# Mutating a nanobody against a Flavobacterium RelE/ParE toxin

The surface this nanobody covers combines an exposed strand edge with a helical face, where hydrophobic side chains lie among charged ones. It belongs to a type II toxin-antitoxin system RelE/ParE family toxin from Flavobacterium. All structures and binding outcomes here come from computer prediction, not measurement.

Target sequence: MIRKVIISSKAQNSLVEIAGYIENKFSVNARIIFMKKFRDSVLIASENPKIFPLSLNDKKLHKCVVTKQTSFLYKFNPTKLEIISIFDTRQNPNKIKKDIK

Starting nanobody: QVQLVESGGGSVQAGGSLRLSCAASGVTSSIADIGWFRQAPGKQREFVAAIDIKRGLPYYADSVKGRFTITRDNAKNTMYLQMDSLKPEDTAVYYCNAMAPQSDGSLYLYWGQGTQVTVSS

Modelled complex:
């Protein structure tokens, strides 16, 4: 059973920002590759949310690594998966803690 | 609320073509992002194609690039997957998914029930 996936407004904004950064820094093709990986990762988490570990920063949230640089934090119940934040690990660590509050 | 209904699946000989449709109902605005995944017997579900949320540009898995074309009709809230030059390895259940905005600004991701595509040698 695939859970309903909810992406918060904050996470949506981060996704747009990260994808835009990748496109500008590298290429449109690099952005497309990132988006494929993101959608694949969301599918995996929605089907088997316990497969990814709890976050070191907040033990109530799980962390899925999408690429070397990009991860998302989520929580779940039997019927839904909520993506709380999406971040690039090259970003400021204090921003990551703020996003998960 | 939001419902996705796939259609257009069936059986075809290798080299043939099929067009899948995914109609969305219960949306109050244009779908923000929509795509297709597939699951072959004994394999994990894999990405096939989607339309990029920001630029509205299509993107594809490498295995289907150049053979499949995804398009969207925003007026009908319907997405299409044109599948040409079909191969036996394209045999799978095809699922559409869509992201649709809610009144609080969040995006919900919805799945359809799937439609079977079978490609014979």

Numbering runs sequentially along each chain, without an antibody scheme. At the start, the binder's CDR3 loop pairs backbone to backbone with the target's strand at Val5 and Ile7. CDR1 and CDR2 face the helices, and framework residues cover target Ile2, Lys36 and Leu43. Each mutant is made from, and compared with, the current lead, initially this starting design.

## 1. G35I

G35I is predicted to be harmless, with no gain either. In CDR1, glycine only grazes target Arg39, whereas isoleucine packs against it. The pose shifts, gaining contacts such as binder Leu109 on target Val42 and losing others, including binder Tyr59 on Arg39. These may cancel out, and the lead stays.

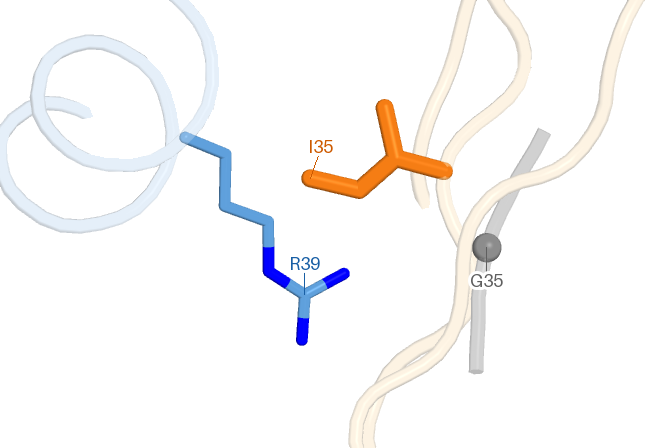
G35I beside target Arg39, with the old side chain gray, the new one orange and target residues blue. Here and below, any dashes link polar atoms that lie close in one sampled model; the text follows the consensus of the predictions, so the two can differ.

## 2. S106T

Predicted binding is about the same with S106T. The CDR3 serine brushes target Ile6 through Ser9 and Gln12, while threonine brushes only Ile6 and Ile7. Neither engages firmly, which may be why the extra methyl matters little. The mutation is not kept.

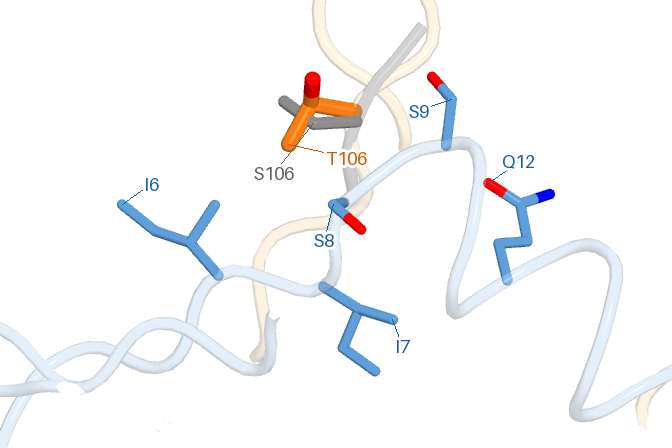
S106T with target Ile6, Ile7, Ser8, Ser9 and Gln12.

## 3. A50P + Y59E + M99E + Y108R

This mutant is predicted to bind worse, and it cannot be placed reliably on the target. In the lead, binder Ala50 rests on target Arg39, Tyr59 lies across the same helix, Met99 makes only glancing contact, and Tyr108 covers target Lys4 and Ile6. Losing aromatic packing or putting arginine near a lysine could hurt, but no single mutation can be blamed.

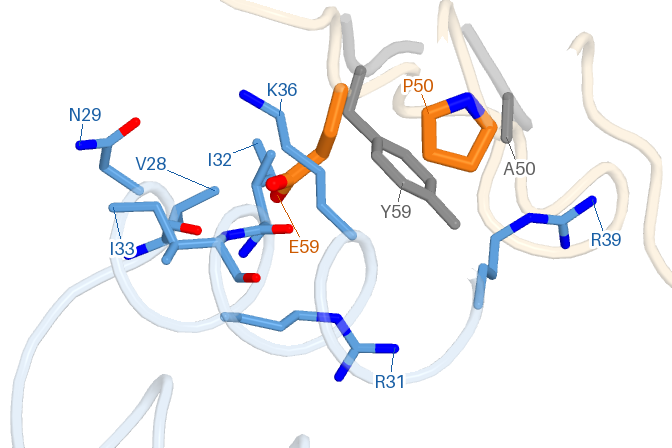
Y59E and A50P laid onto the lead's pose, near target Ile32, Lys36 and Arg39.

## 4. N97G + Y110F

Together, these CDR3 mutations are predicted to be harmful, leaving the pose uncertain. Binder Asn97 hydrogen-bonds to target Arg39, while Tyr110 hardly reaches target Lys4. Losing the asparagine's bond is the likelier cause, though the pair is not separated.

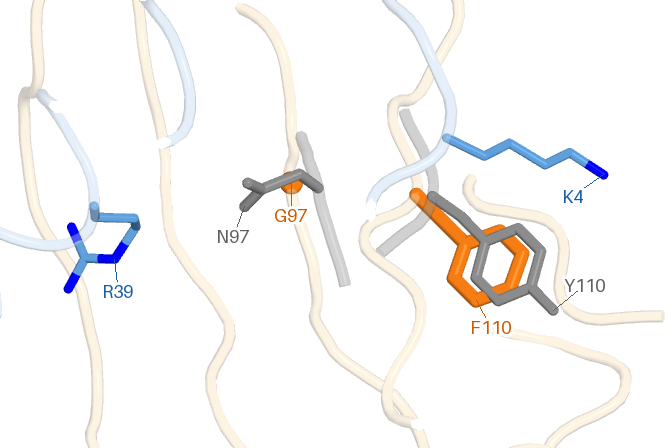
N97G and Y110F with target Lys4 and Arg39.

## 5. D52Y

D52Y is predicted to bind better and becomes the current lead. The CDR2 aspartate forms a salt bridge with target Arg31. Tyrosine instead packs against target Glu23, Val28 and Arg31 and hydrogen-bonds to Glu23. A ring with a polar tip seems to suit this mixed patch, enough to outweigh the lost salt bridge and a lost backbone hydrogen bond from binder Gly105 to target Gln12.

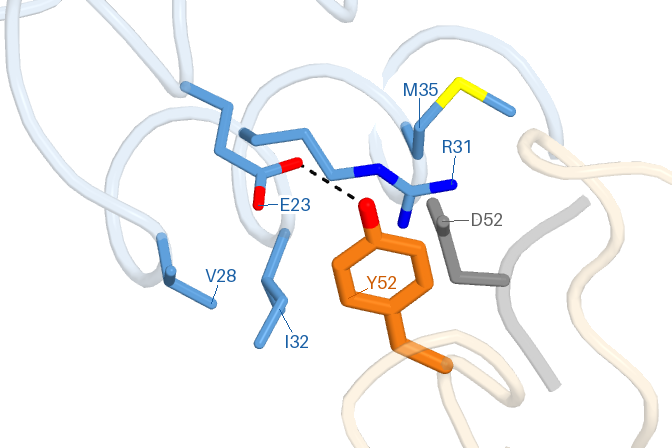
D52Y among target Glu23, Val28, Arg31, Ile32 and Met35.

## 6. I31T

I31T makes no real difference to predicted binding. The binder's Ile31, in CDR1, packs on target Leu15 and Val16 and makes a backbone hydrogen bond to target Arg31; threonine holds no lasting contact. New packing by binder Phe37 and Met99 may compensate. The lead keeps isoleucine.

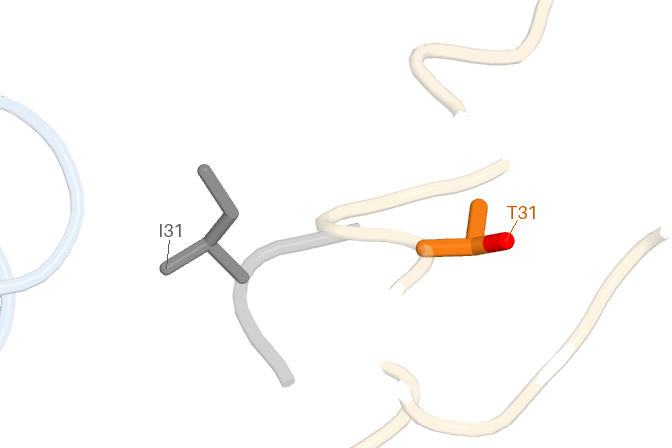
I31T with the old binder laid onto the new pose and no target residue close enough to draw.

## 7. Y52W

The prediction for Y52W is worse binding, with no dependable pose. Tryptophan stays aromatic, but it is bulkier and places its hydrogen-bond donor differently. It probably cannot match tyrosine's fit against target Glu23, Val28 and Arg31.

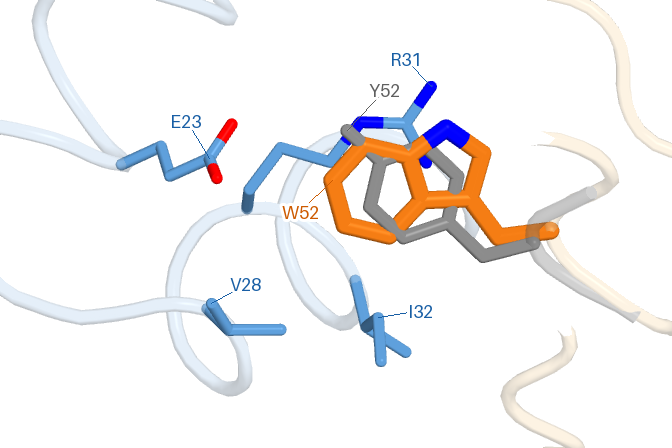
Y52W with target Glu23, Val28, Arg31 and Ile32.

## 8. D33Q

D33Q is predicted to be very harmful, and no convincing complex emerges. Binder Asp33, in CDR1, initially pairs with target Arg39, but in the current lead it forms a salt bridge with target Arg31 and a backbone hydrogen bond to Arg39. Glutamine is longer and neutral, so it likely forfeits an important attraction to these arginines.

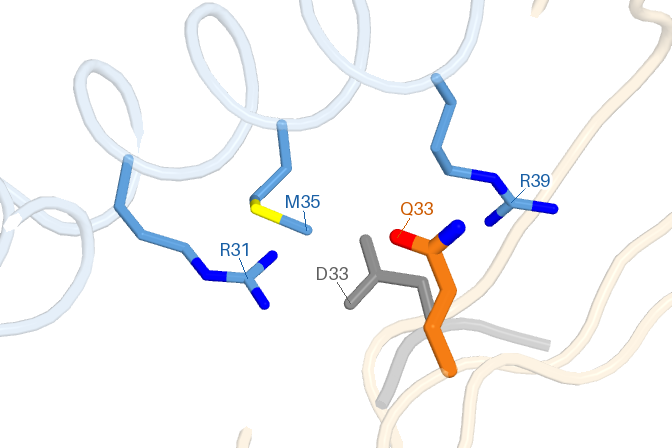
D33Q laid onto the lead's pose, with target Arg31, Met35 and Arg39.

## 9. D33L + Y108W

This pair is predicted to bind far worse, without a settled pose. Leucine removes the charge that binder Asp33 offers target Arg31, and tryptophan enlarges the ring resting on target Ile6. The D33Q result makes leucine the main suspect, leaving tryptophan's own effect unknown.

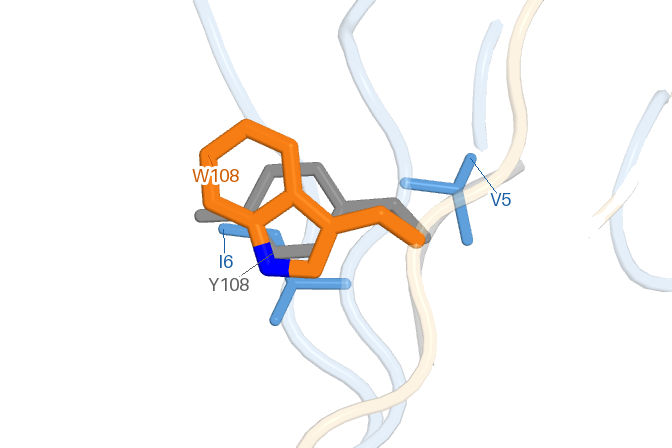
Y108W laid onto the lead's pose, beside target Val5 and Ile6.

## 10. Y52N

Predicted binding falls sharply with Y52N, and the pose becomes unreliable. Asparagine can donate a hydrogen bond, but it is probably too short to reach target Glu23 while covering Val28 and Arg31 as tyrosine does.

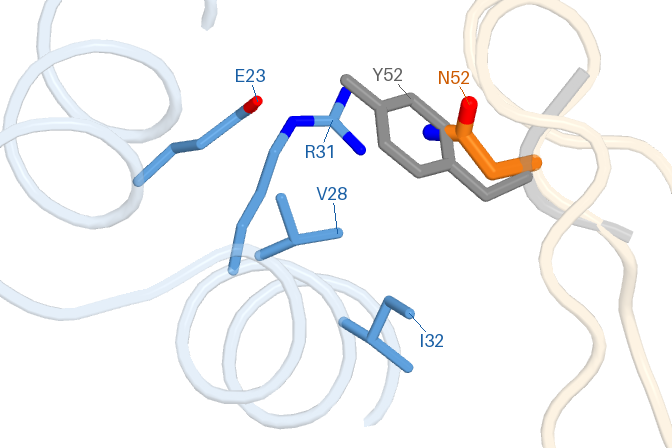
Y52N with target Glu23, Val28, Arg31 and Ile32.

## 11. Y52F

Y52F is predicted to bind far worse, with no trustworthy placement. Phenylalanine keeps the ring and removes only the hydroxyl, which points to the hydrogen bond with target Glu23 as important. Taken with the tryptophan and asparagine mutants, this suggests that the site needs both the ring and a precisely placed donor.

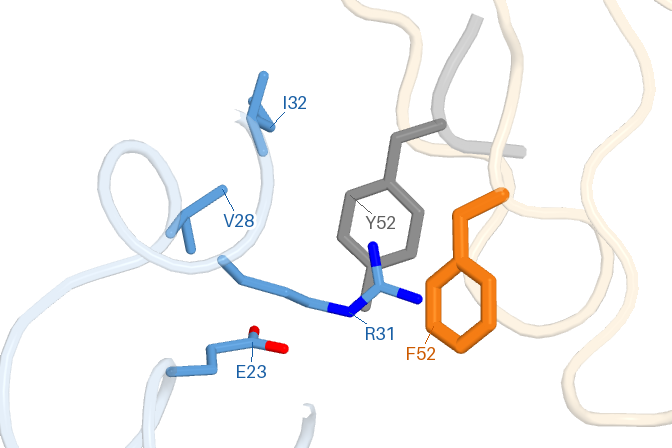
Y52F with target Glu23, Val28, Arg31 and Ile32.

## 12. D33Y

D33Y is predicted to be strongly harmful, and the binder's position is left in doubt. Tyrosine can lie against an arginine, but it cannot replace aspartate's salt bridge to target Arg31. Its bulk may also crowd the helix.

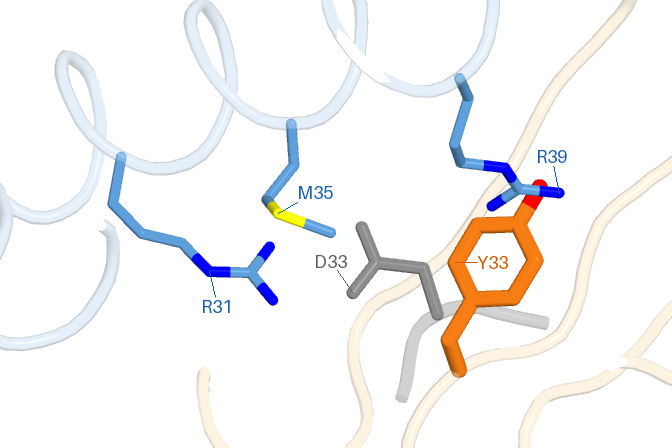
D33Y laid onto the lead's pose, with target Arg31, Met35 and Arg39.

## 13. L57I + Y108E

L57I + Y108E is predicted to be helpful, and both mutations enter the lead. In CDR2, leucine only skims target Val28, whereas isoleucine packs on target Ile32. In CDR3, glutamate keeps tyrosine's contact with target Ile6 and adds packing and a salt bridge with Lys4. Each matches its surroundings chemically, so either or both could account for the gain.

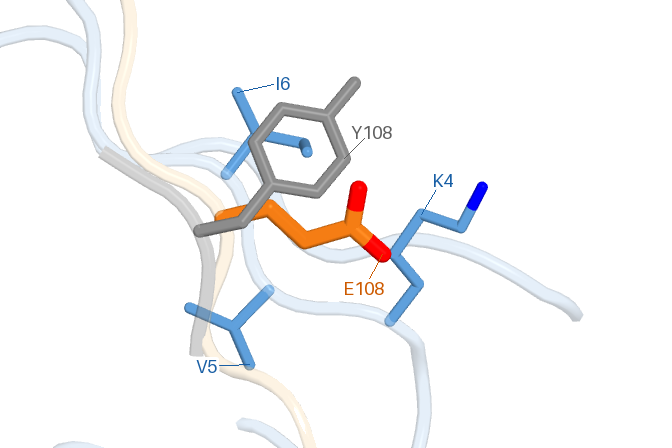
Y108E beside target Lys4, Val5 and Ile6.

## 14. Y59R

With Y59R, the binder is predicted to bind much worse and finds no clear pose. Tyr59, in CDR2, packs on target Ile32. Arginine replaces that ring with a positive charge near target Lys36 and Arg39, so poorer packing and repulsion may both contribute.

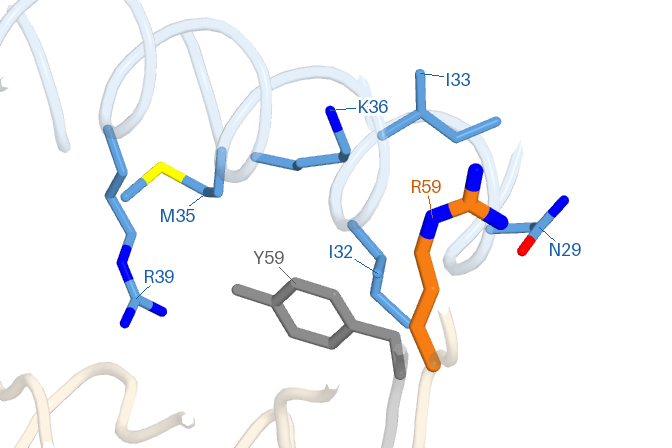
Y59R facing target Ile32, Met35, Lys36 and Arg39.

## 15. G35K

G35K is predicted to be very harmful, yielding no credible pose. The binder's Gly35 sits just within reach of target Arg39. Isoleucine is tolerated here in the starting design, so lysine's positive charge beside the arginine is a likelier problem than size alone.

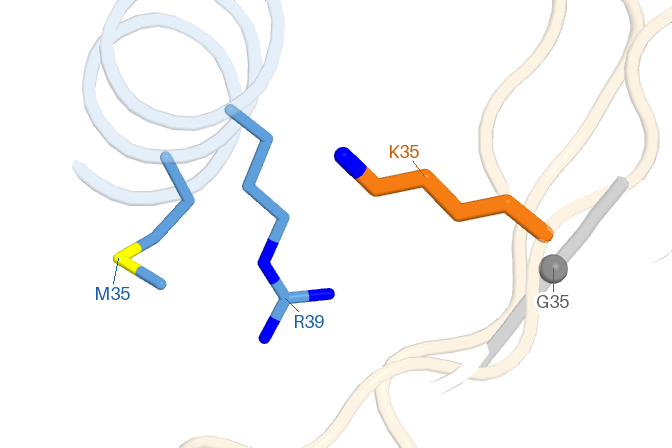
G35K near target Met35 and Arg39.

## 16. I34E

I34E is predicted to bind better and is carried forward. The CDR1 isoleucine has only marginal contact with target Arg39, and glutamate has no steady target contact. Elsewhere, binder Met99 gains packing on target Ile7, while Phe37 loses it on Arg39. These contacts do not clearly explain the gain, though added negative charge might suit the nearby basic surface.

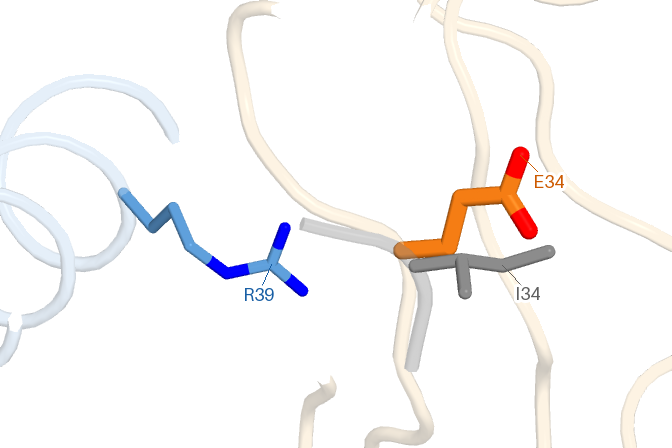
I34E with target Arg39.

## 17. I53L + M99W + Q102R + S106L

This combination is predicted to be helpful and becomes the current lead. Binder position 53 makes no stable contact before or after. In CDR3, Trp99 extends methionine's packing on target Ile7 to Val5, Arg102 reaches target Ile6 where glutamine had no steady contact, and Leu106 turns serine's light touch into packing on target Ile6 and Ser8.

Fuller coverage of the hydrophobic strand plausibly explains the gain, though no mutation can be credited alone. It comes despite the loss of the salt bridge between binder Glu108 and target Lys4.

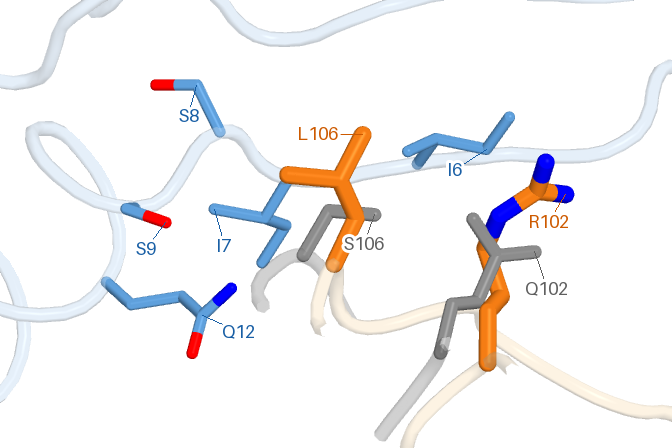
S106L and Q102R with target Ile6, Ile7, Ser8, Ser9 and Gln12.

## 18. D33E

D33E is predicted to bind worse and is not kept. Aspartate pairs with target Arg31, packs on target Met35 and makes a backbone hydrogen bond to Arg39. The longer glutamate forms its salt bridge with Arg39 instead. Binder Ala32 and Asn97 lose their hydrogen bonds to that arginine, although Tyr59 gains one. Keeping the charge preserves a pose, but length appears to matter too.

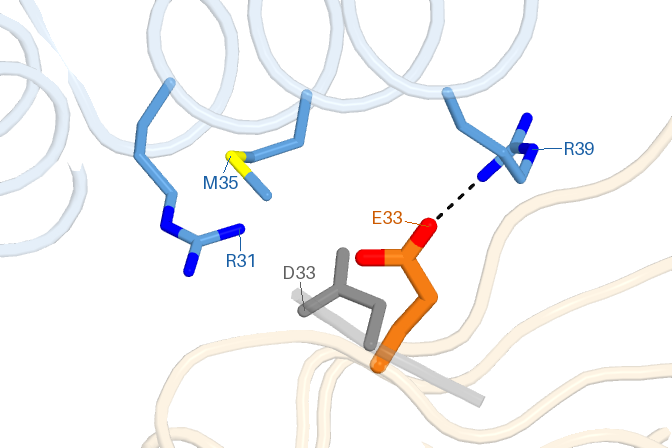
D33E with target Arg31, Met35 and Arg39.

## What this target wants from a binder

The best design overall is mutant 17, carrying I34E + D52Y + I53L + L57I + M99W + Q102R + S106L + Y108E. It is predicted to bind far better than the start, with a confidently modelled interface.

Final nanobody: QVQLVESGGGSVQAGGSLRLSCAASGVTSSIADEGWFRQAPGKQREFVAAIYLKRGIPYYADSVKGRFTITRDNAKNTMYLQMDSLKPEDTAVYYCNAWAPRSDGLLELYWGQGTQVTVSS

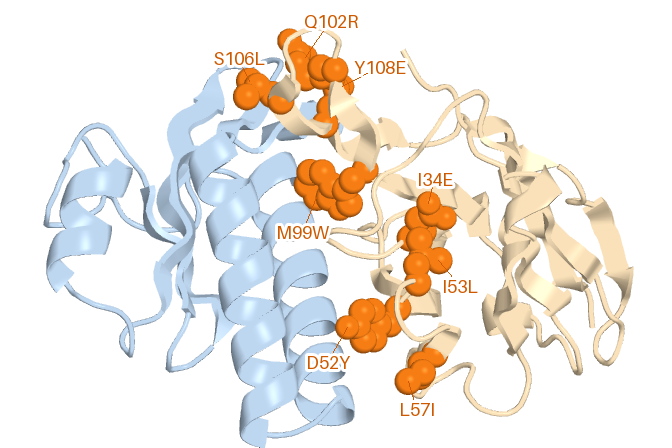
The final complex, with the target pale blue, the binder pale orange and side chains that differ from the start as orange spheres.

On the helical face, the predictions favor tyrosine at binder position 52, packing on target Val28 and Arg31 and hydrogen-bonding to Glu23. They also favor a short acid, aspartate, at binder position 33 to pair with target Arg31. Binder Ile57 and Tyr59 supply hydrophobic cover for target Ile32, and Asn97 offers a polar partner to target Arg39. Glutamate is preferred to isoleucine at binder position 34, for unclear reasons.

Along the strand, the favored design keeps backbone pairing through binder Leu107 and Leu109. Trp99, Arg102, Leu106 and Glu108 lay large or long side chains over target Lys4 through Ser8, although their support comes only from combined mutations.

The predictions argue against replacing binder Tyr52 or Asp33, even with close chemical relatives, and against positive charge at binder positions 35 and 59, which face the target's own basic residues.